# Side-chain replacements in a nanobody against an Xre family antitoxin

Our target is the Xre family antitoxin component of a toxin-antitoxin system from Bacteroidaceae.

Here is its sequence: MKTICATMDVMPTSVYRLESGTNNFNLKLLMNYLNAINARIVLSSANKSSVVFSDYEQFIDWLIQTRTQVSYTQRILAEKTGITHVTIANIESKKNVVTIDYFLKIIEVLNYELNIESI

And here is our starting nanobody, numbered sequentially rather than by an antibody scheme: DVQLVESGGGSVQAGGSLRLSCAASGKSFLSFIVGWFRQAPGKEREGVAAGLPSKNFYYYADSVKGRFTVSLDNAENTVYLQMNSLKPEDTALYYCAADKSITFVTLNPNYYDYWGQGTQVTVSS

This is the structural model for those sequences.
Amino acid sequence: MKTICATMDVMPTSVYRLESGTNNFNLKLLMNYLNAINARIVLSSANKSSVVFSDYEQFIDWLIQTRTQVSYTQRILAEKTGITHVTIANIESKKNVVTIDYFLKIIEVLNYELNIESI
Amino acid sequence: DVQLVESGGGSVQAGGSLRLSCAASGKSFLSFIVGWFRQAPGKEREGVAAGLPSKNFYYYADSVKGRFTVSLDNAENTVYLQMNSLKPEDTALYYCAADKSITFVTLNPNYYDYWGQGTQVTVSS
């Protein structure tokens, strides 16, 4: 949460309100907002490896590939994040759009940090 | 399957330029994400640039932004890495990589299934 705030200190009030918990904010909405201000999500891992998404579907692809790469089933990911297995499955099948709090739990368990970069 | 062959490496003075080529056989680069990686002696392999040629979208490591540019010659099925304003710190074995199973752009080498043999770049002070 602090990393998002520090990285996003030039962001509009609606992104700031995410920390206050006053809105159900989802990742697709965040990506649309960031694209409109010429910014993008960059996930960083150890050894300065980066992952960049141009759209929400690429995040879903990244999630499936990345958890599979570390041999996590949906059930294992659910256990480690504290998110229900059904919710993980619905996120990956695109039945539900991931909320920011769940997105942050997922990337943390997969050993990625959130950064926002200007284009 | 696709096979990747890098070329264009060599020695150059600091401030100089080189262009690396990665020719693919089998399938078009338009079906892949592509990446350029490098490994200096005693260091881990690191991502330099990666992108989606089909969308003309490329992402660069901070250390090379503004100096390196990726492009595609679709007719020759060849991806280029144009390296300008070269520094001694750019000295490394450079690899071309590609993957067809992912749709996101990444500088993480673990996501790439297809690799070339590498081409050496040496930048003298």

Every structure and binding change we discuss is a computed prediction, not a measurement.

## F29L+T103S

Against the target, the F29L+T103S mutant is predicted to perform better than our starting baseline. Binder position 29, in CDR1, has no steady target contact with either side chain. In CDR3, Thr103 hydrogen-bonds to the target's Gln58 and Asp61, whereas the smaller serine simply rests against Asp61. Meanwhile, CDR2 gains contacts with target Arg40, Phe53 and Ser54. We cannot credit either replacement alone, and both go forward.

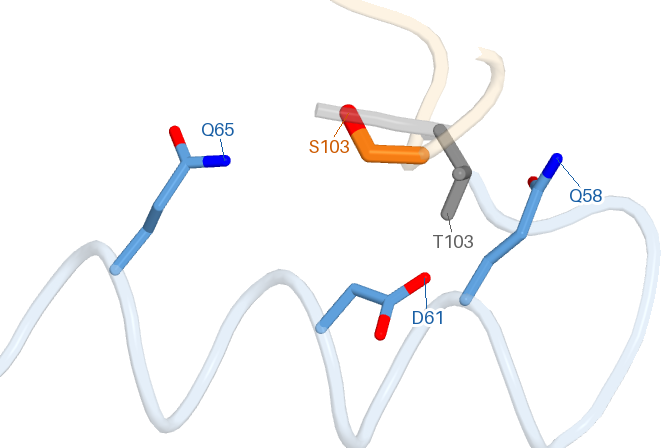
T103S beside target Gln58, Asp61 and Gln65, with the old side chain gray, the new one orange and target residues blue. In every panel, a dashed line is a polar contact in that particular model; the discussion ignores those that don't recur across predictions.

## N108D

Following N108D, the binder is expected to bind more tightly. This CDR3 position only grazes target Ser49, before and after, so its own contacts don't explain the gain. Elsewhere in the loop, Ser103 now hydrogen-bonds to target Asp61, and Ile102 settles against target Gln65. Asp108 joins the baseline.

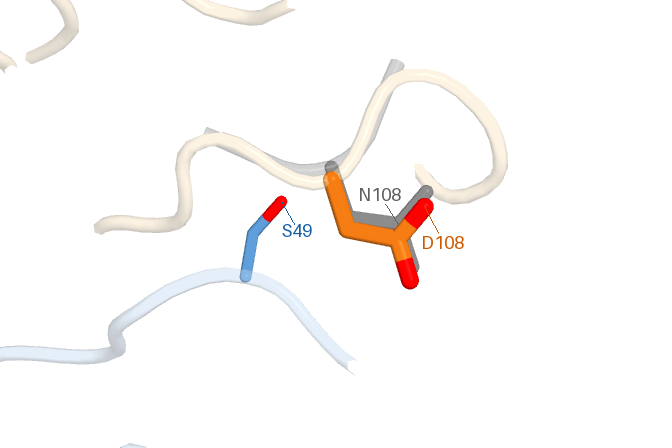
N108D beside target Ser49.

## S103H+F104I

Carrying S103H+F104I, the binder is predicted to attach far less firmly. In the baseline, Ser103 bonds to target Gln58 and Asp61, while Phe104 nestles among target Val51, Phe53, Asp61, Trp62 and Gln65. The mutant cannot be placed reliably. Crowding at 103 or the lost aromatic ring at 104 could be responsible, and we keep neither replacement.

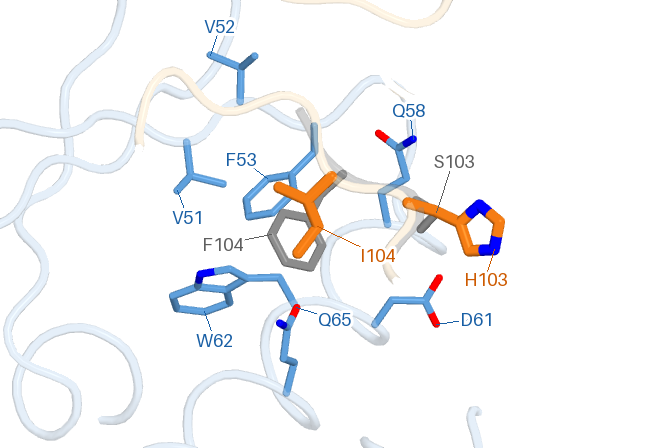
S103H+F104I with target Val51, Phe53, Gln58, Asp61, Trp62 and Gln65.

## F57E

The F57E mutant performs worse than the baseline in the prediction. Phe57, in CDR2, lies across the target loop of Val52, Phe53 and Ser54. Glutamate trades that packing for hydrogen bonds to target Ser54 and Gln58. Those bonds apparently cannot repay the loss of a broad, nonpolar ring, so Phe57 stays.

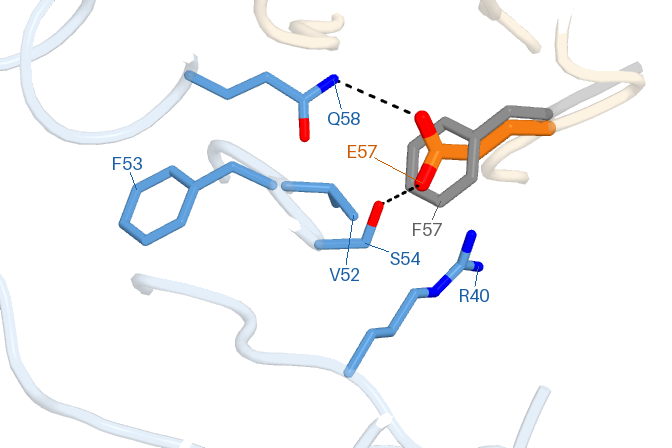
F57E with target Val52, Phe53, Ser54 and Gln58.

## Y59F

Following Y59F, we expect tighter binding. Tyr59, in CDR2, touches target Val42, Ser50 and Val52. Phenylalanine keeps those contacts and adds target Arg40 and Glu117, although binder Leu107 loses its backbone bond to target Ser50. Perhaps the ring seats more comfortably without its hydroxyl. Phe59 enters the baseline.

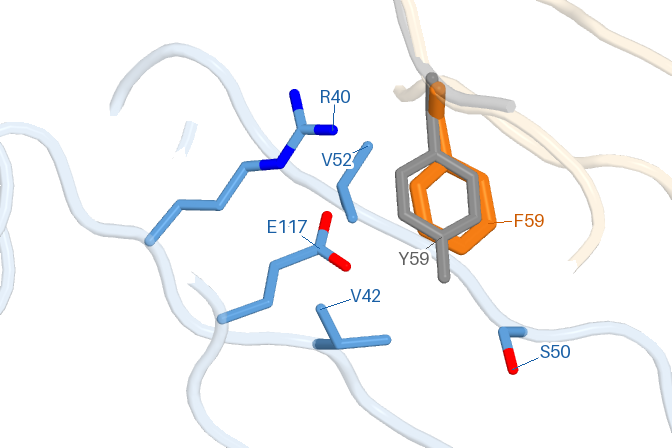
Y59F with target Arg40, Val42, Ser50, Val52 and Glu117.

## K55T

With K55T, the modelled attachment is far less firm. Lys55, in CDR2, forms a salt bridge with target Asp55 and a hydrogen bond with target Ser54. With threonine, no dependable arrangement of the complex emerges. A short, neutral side chain presumably lacks the reach and charge this spot calls for. We keep lysine.

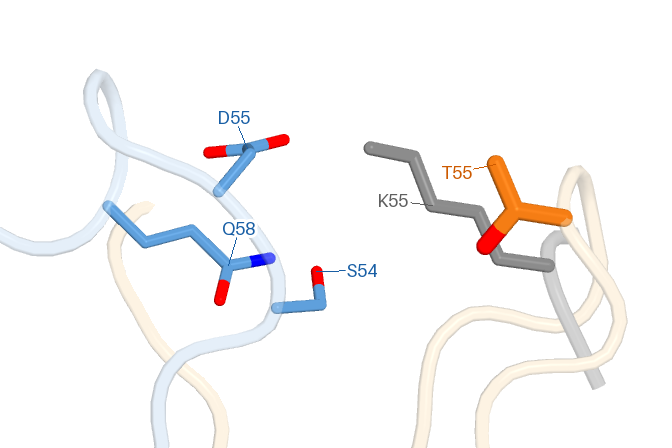
K55T with target Ser54, Asp55 and Gln58.

## F57V

Against the target, F57V is predicted to perform far worse than the baseline. The binder's Phe57 now covers target Arg40 as well as Val52, Phe53 and Ser54, while valine merely brushes Arg40. Valine is nonpolar too, so the ring's size and shape seem to matter. Phe57 remains.

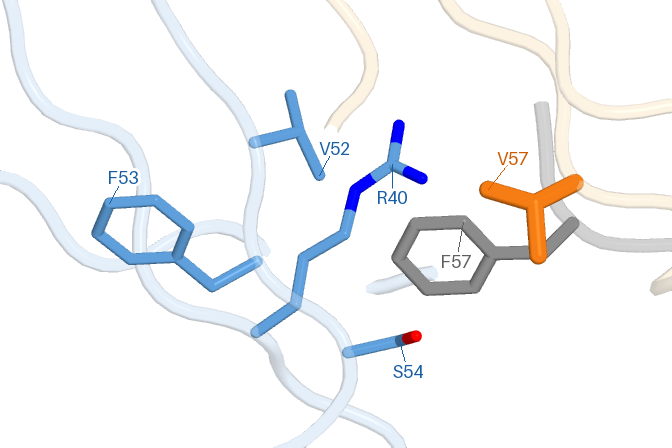
F57V with target Arg40, Val52, Phe53 and Ser54.

## S103Y

Following S103Y, the binder is expected to bind far less tightly. The backbone bonds to target Gln58 and Asp61 survive, but serine's side-chain hydrogen bond to Asp61 gives way to ring packing. A bulky ring probably suits this acidic spot on the helix poorly. We keep serine.

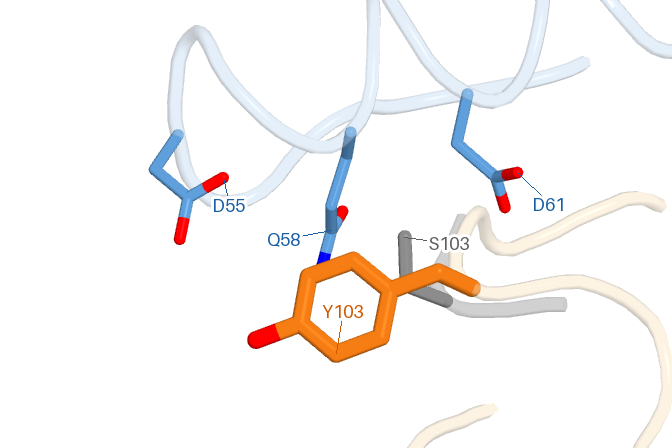
S103Y with target Asp55, Gln58 and Asp61.

## S103K

Carrying S103K, the binder attaches far less firmly in the prediction. You might imagine lysine pairing with target Asp61, yet no salt bridge appears. The bonds to Asp61 vanish, leaving only the backbone bond to target Gln58. Together with tyrosine, this suggests that position 103 needs something small, and Ser103 stays.

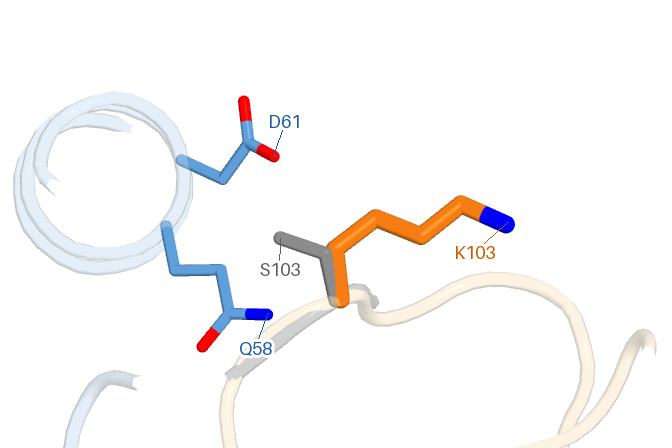
S103K with target Gln58 and Asp61.

## Y58F

The Y58F mutant is predicted to perform about on par with the baseline. This CDR2 residue bonds to target Arg40 through its backbone, which phenylalanine does equally well. The hydroxyl seems dispensable, but with no clear gain we retain Tyr58.

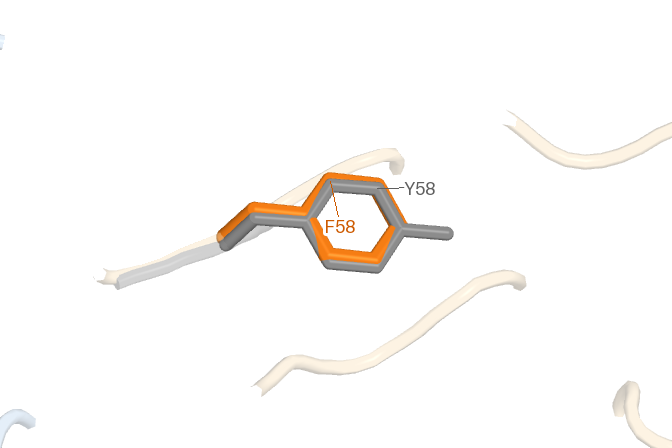
Y58F, with no target residue near enough to draw.

## F59H

Following F59H, the computed binding is tighter. Histidine gives up packing against target Arg40 and Glu117, keeps Val42, Ser50 and Val52, and adds a hydrogen bond to Ser50. In CDR3, Leu107 regains its backbone bond to target Ser50, and Thr106 again touches target Val51. A compact ring that can also hydrogen-bond seems well matched to this partly polar patch. His59 joins the baseline.

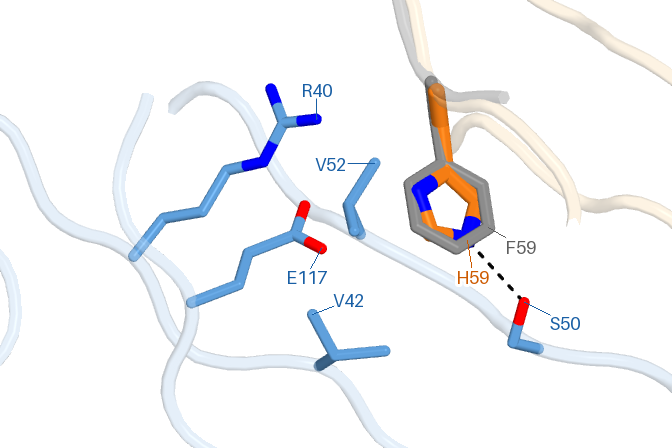
F59H with target Arg40, Val42, Ser50, Val52 and Glu117.

## F104R

Carrying F104R, the binder is expected to attach far less firmly. Phe104 fills a largely nonpolar site lined by target Val51, Phe53 and Trp62, and the arginine mutant finds no convincing placement. Burying a charge there is probably too costly. We keep Phe104.

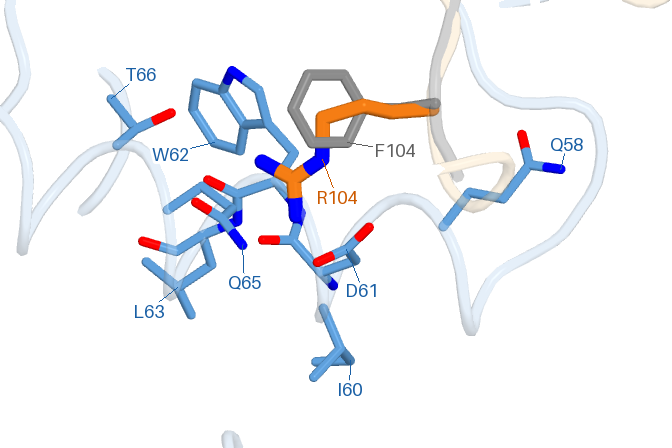
F104R laid onto the earlier design's pose, near target Asp61, Trp62 and Gln65.

## F32Y+H59Y

Against the target, F32Y+H59Y is predicted to perform worse than the baseline. Position 32, in CDR1, makes no lasting target contact either way. Tyr59 gains a hydrogen bond to target Glu117 and packing against Arg40, but loses histidine's bond to target Ser50. That fits tyrosine's earlier showing, though F32Y may contribute. Neither goes forward.

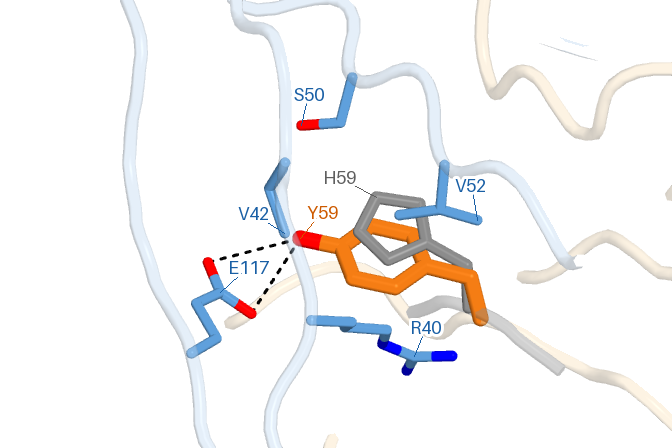
H59Y with target Arg40, Val42, Ser50, Val52 and Glu117.

## H59Q

Following H59Q, we expect far weaker binding. Glutamine still hydrogen-bonds to target Ser50 and touches Val52, but no longer packs against Val42 or Ser50. The binder's Thr106 and Leu107 lose contacts too. The hydrogen bond alone appears insufficient without a ring, so His59 stays.

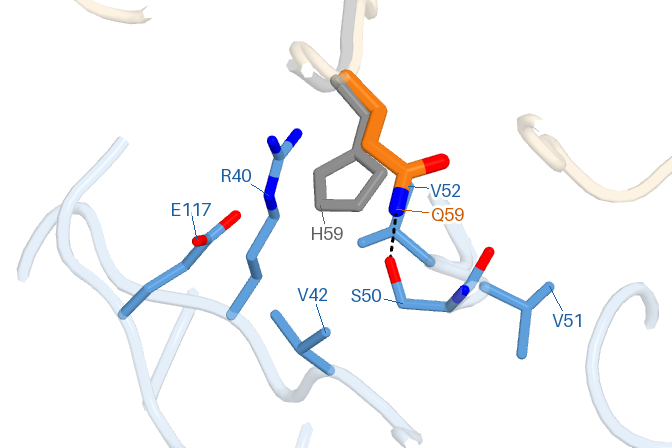
H59Q with target Val42, Ser50, Val51 and Val52.

## F57M+F104Y

With F57M+F104Y, the modelled attachment is far less firm. Of the binder's contacts at 57, methionine retains only target Ser54. Tyr104 touches the same target residues as phenylalanine, but brings a hydroxyl into nonpolar surroundings. The lost packing at 57 echoes earlier mutants, yet we cannot separate the two effects. Both are dropped.

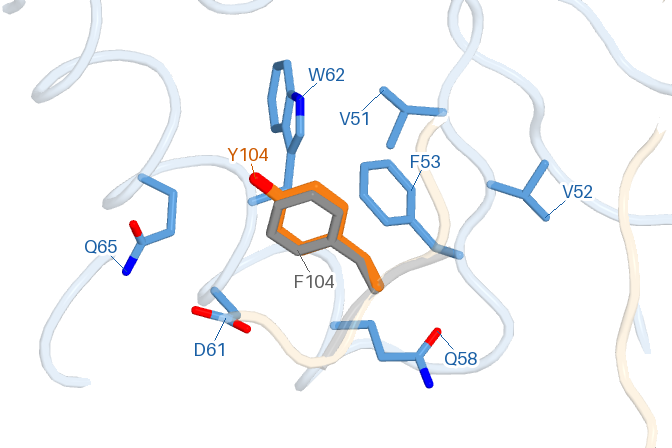
F104Y with target Val51, Phe53, Asp61, Trp62 and Gln65.

## F104A

The F104A mutant is predicted to perform worse than the baseline. Alanine still touches target Phe53 and Trp62, but loses Val51, Asp61 and Gln65. The binder's Ile102 and Tyr111 now lean on target Trp62, which may be why this costs less than arginine does. Phe104 remains.

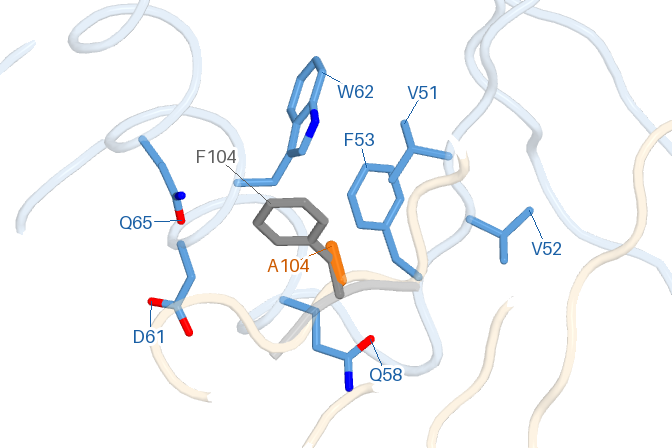
F104A with target Val51, Phe53, Asp61, Trp62 and Gln65.

## L52F+I102M

Following L52F+I102M, the binder is expected to bind less tightly. In CDR2, Leu52 only skims target Ser54 and Gln58, whereas phenylalanine presses against Gln58. In CDR3, methionine loses Ile102's contact with target Gln65, and Ser103 exchanges its bonds to target Gln58 and Asp61 for one to Gln65. Either replacement might be unsettling the loop, and we keep neither.

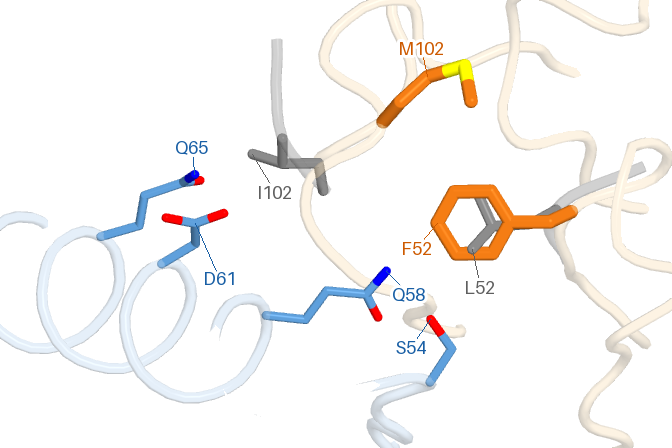
L52F+I102M with target Ser54, Gln58, Asp61 and Gln65.

## F29L+Y59H+T103S+N108D

Our best design carries these four replacements. It is predicted to bind far better than the starting nanobody, with a confidently modelled interface.

Here is its sequence: DVQLVESGGGSVQAGGSLRLSCAASGKSLLSFIVGWFRQAPGKEREGVAAGLPSKNFYHYADSVKGRFTVSLDNAENTVYLQMNSLKPEDTALYYCAADKSISFVTLDPNYYDYWGQGTQVTVSS

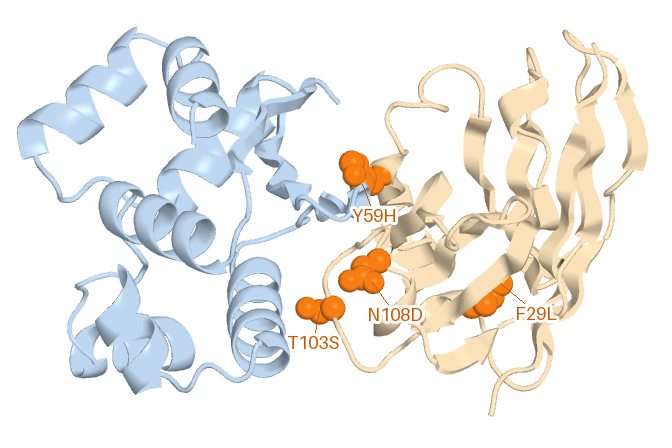
The whole final complex, with the target pale blue, the binder pale orange and side chains that differ from the start as orange spheres.

So what does this target want from a binder? In CDR2, the predictions favor a long, positive Lys55 opposite target Asp55, and an aromatic Phe57 across the target loop from Val52 to Ser54. At 59 they favor a ring, best of all histidine, which packs against the target's valines while bonding to its Ser50.

In CDR3, they favor a small, polar Ser103 beside target Asp61, and a large, nonpolar Phe104 against target Phe53 and Trp62. The binder's Val105 and Leu107 pair backbone to backbone with target Val52 and Ser50. Aspartate is preferred to asparagine at 108, for reasons that remain unclear.

The predictions argue against threonine at 55, losing the rings at 57 or 59, adding bulk at 103, and putting a positive charge or a tiny side chain at 104. On this surface, a hydrogen bond seems a poor substitute for a well-seated ring.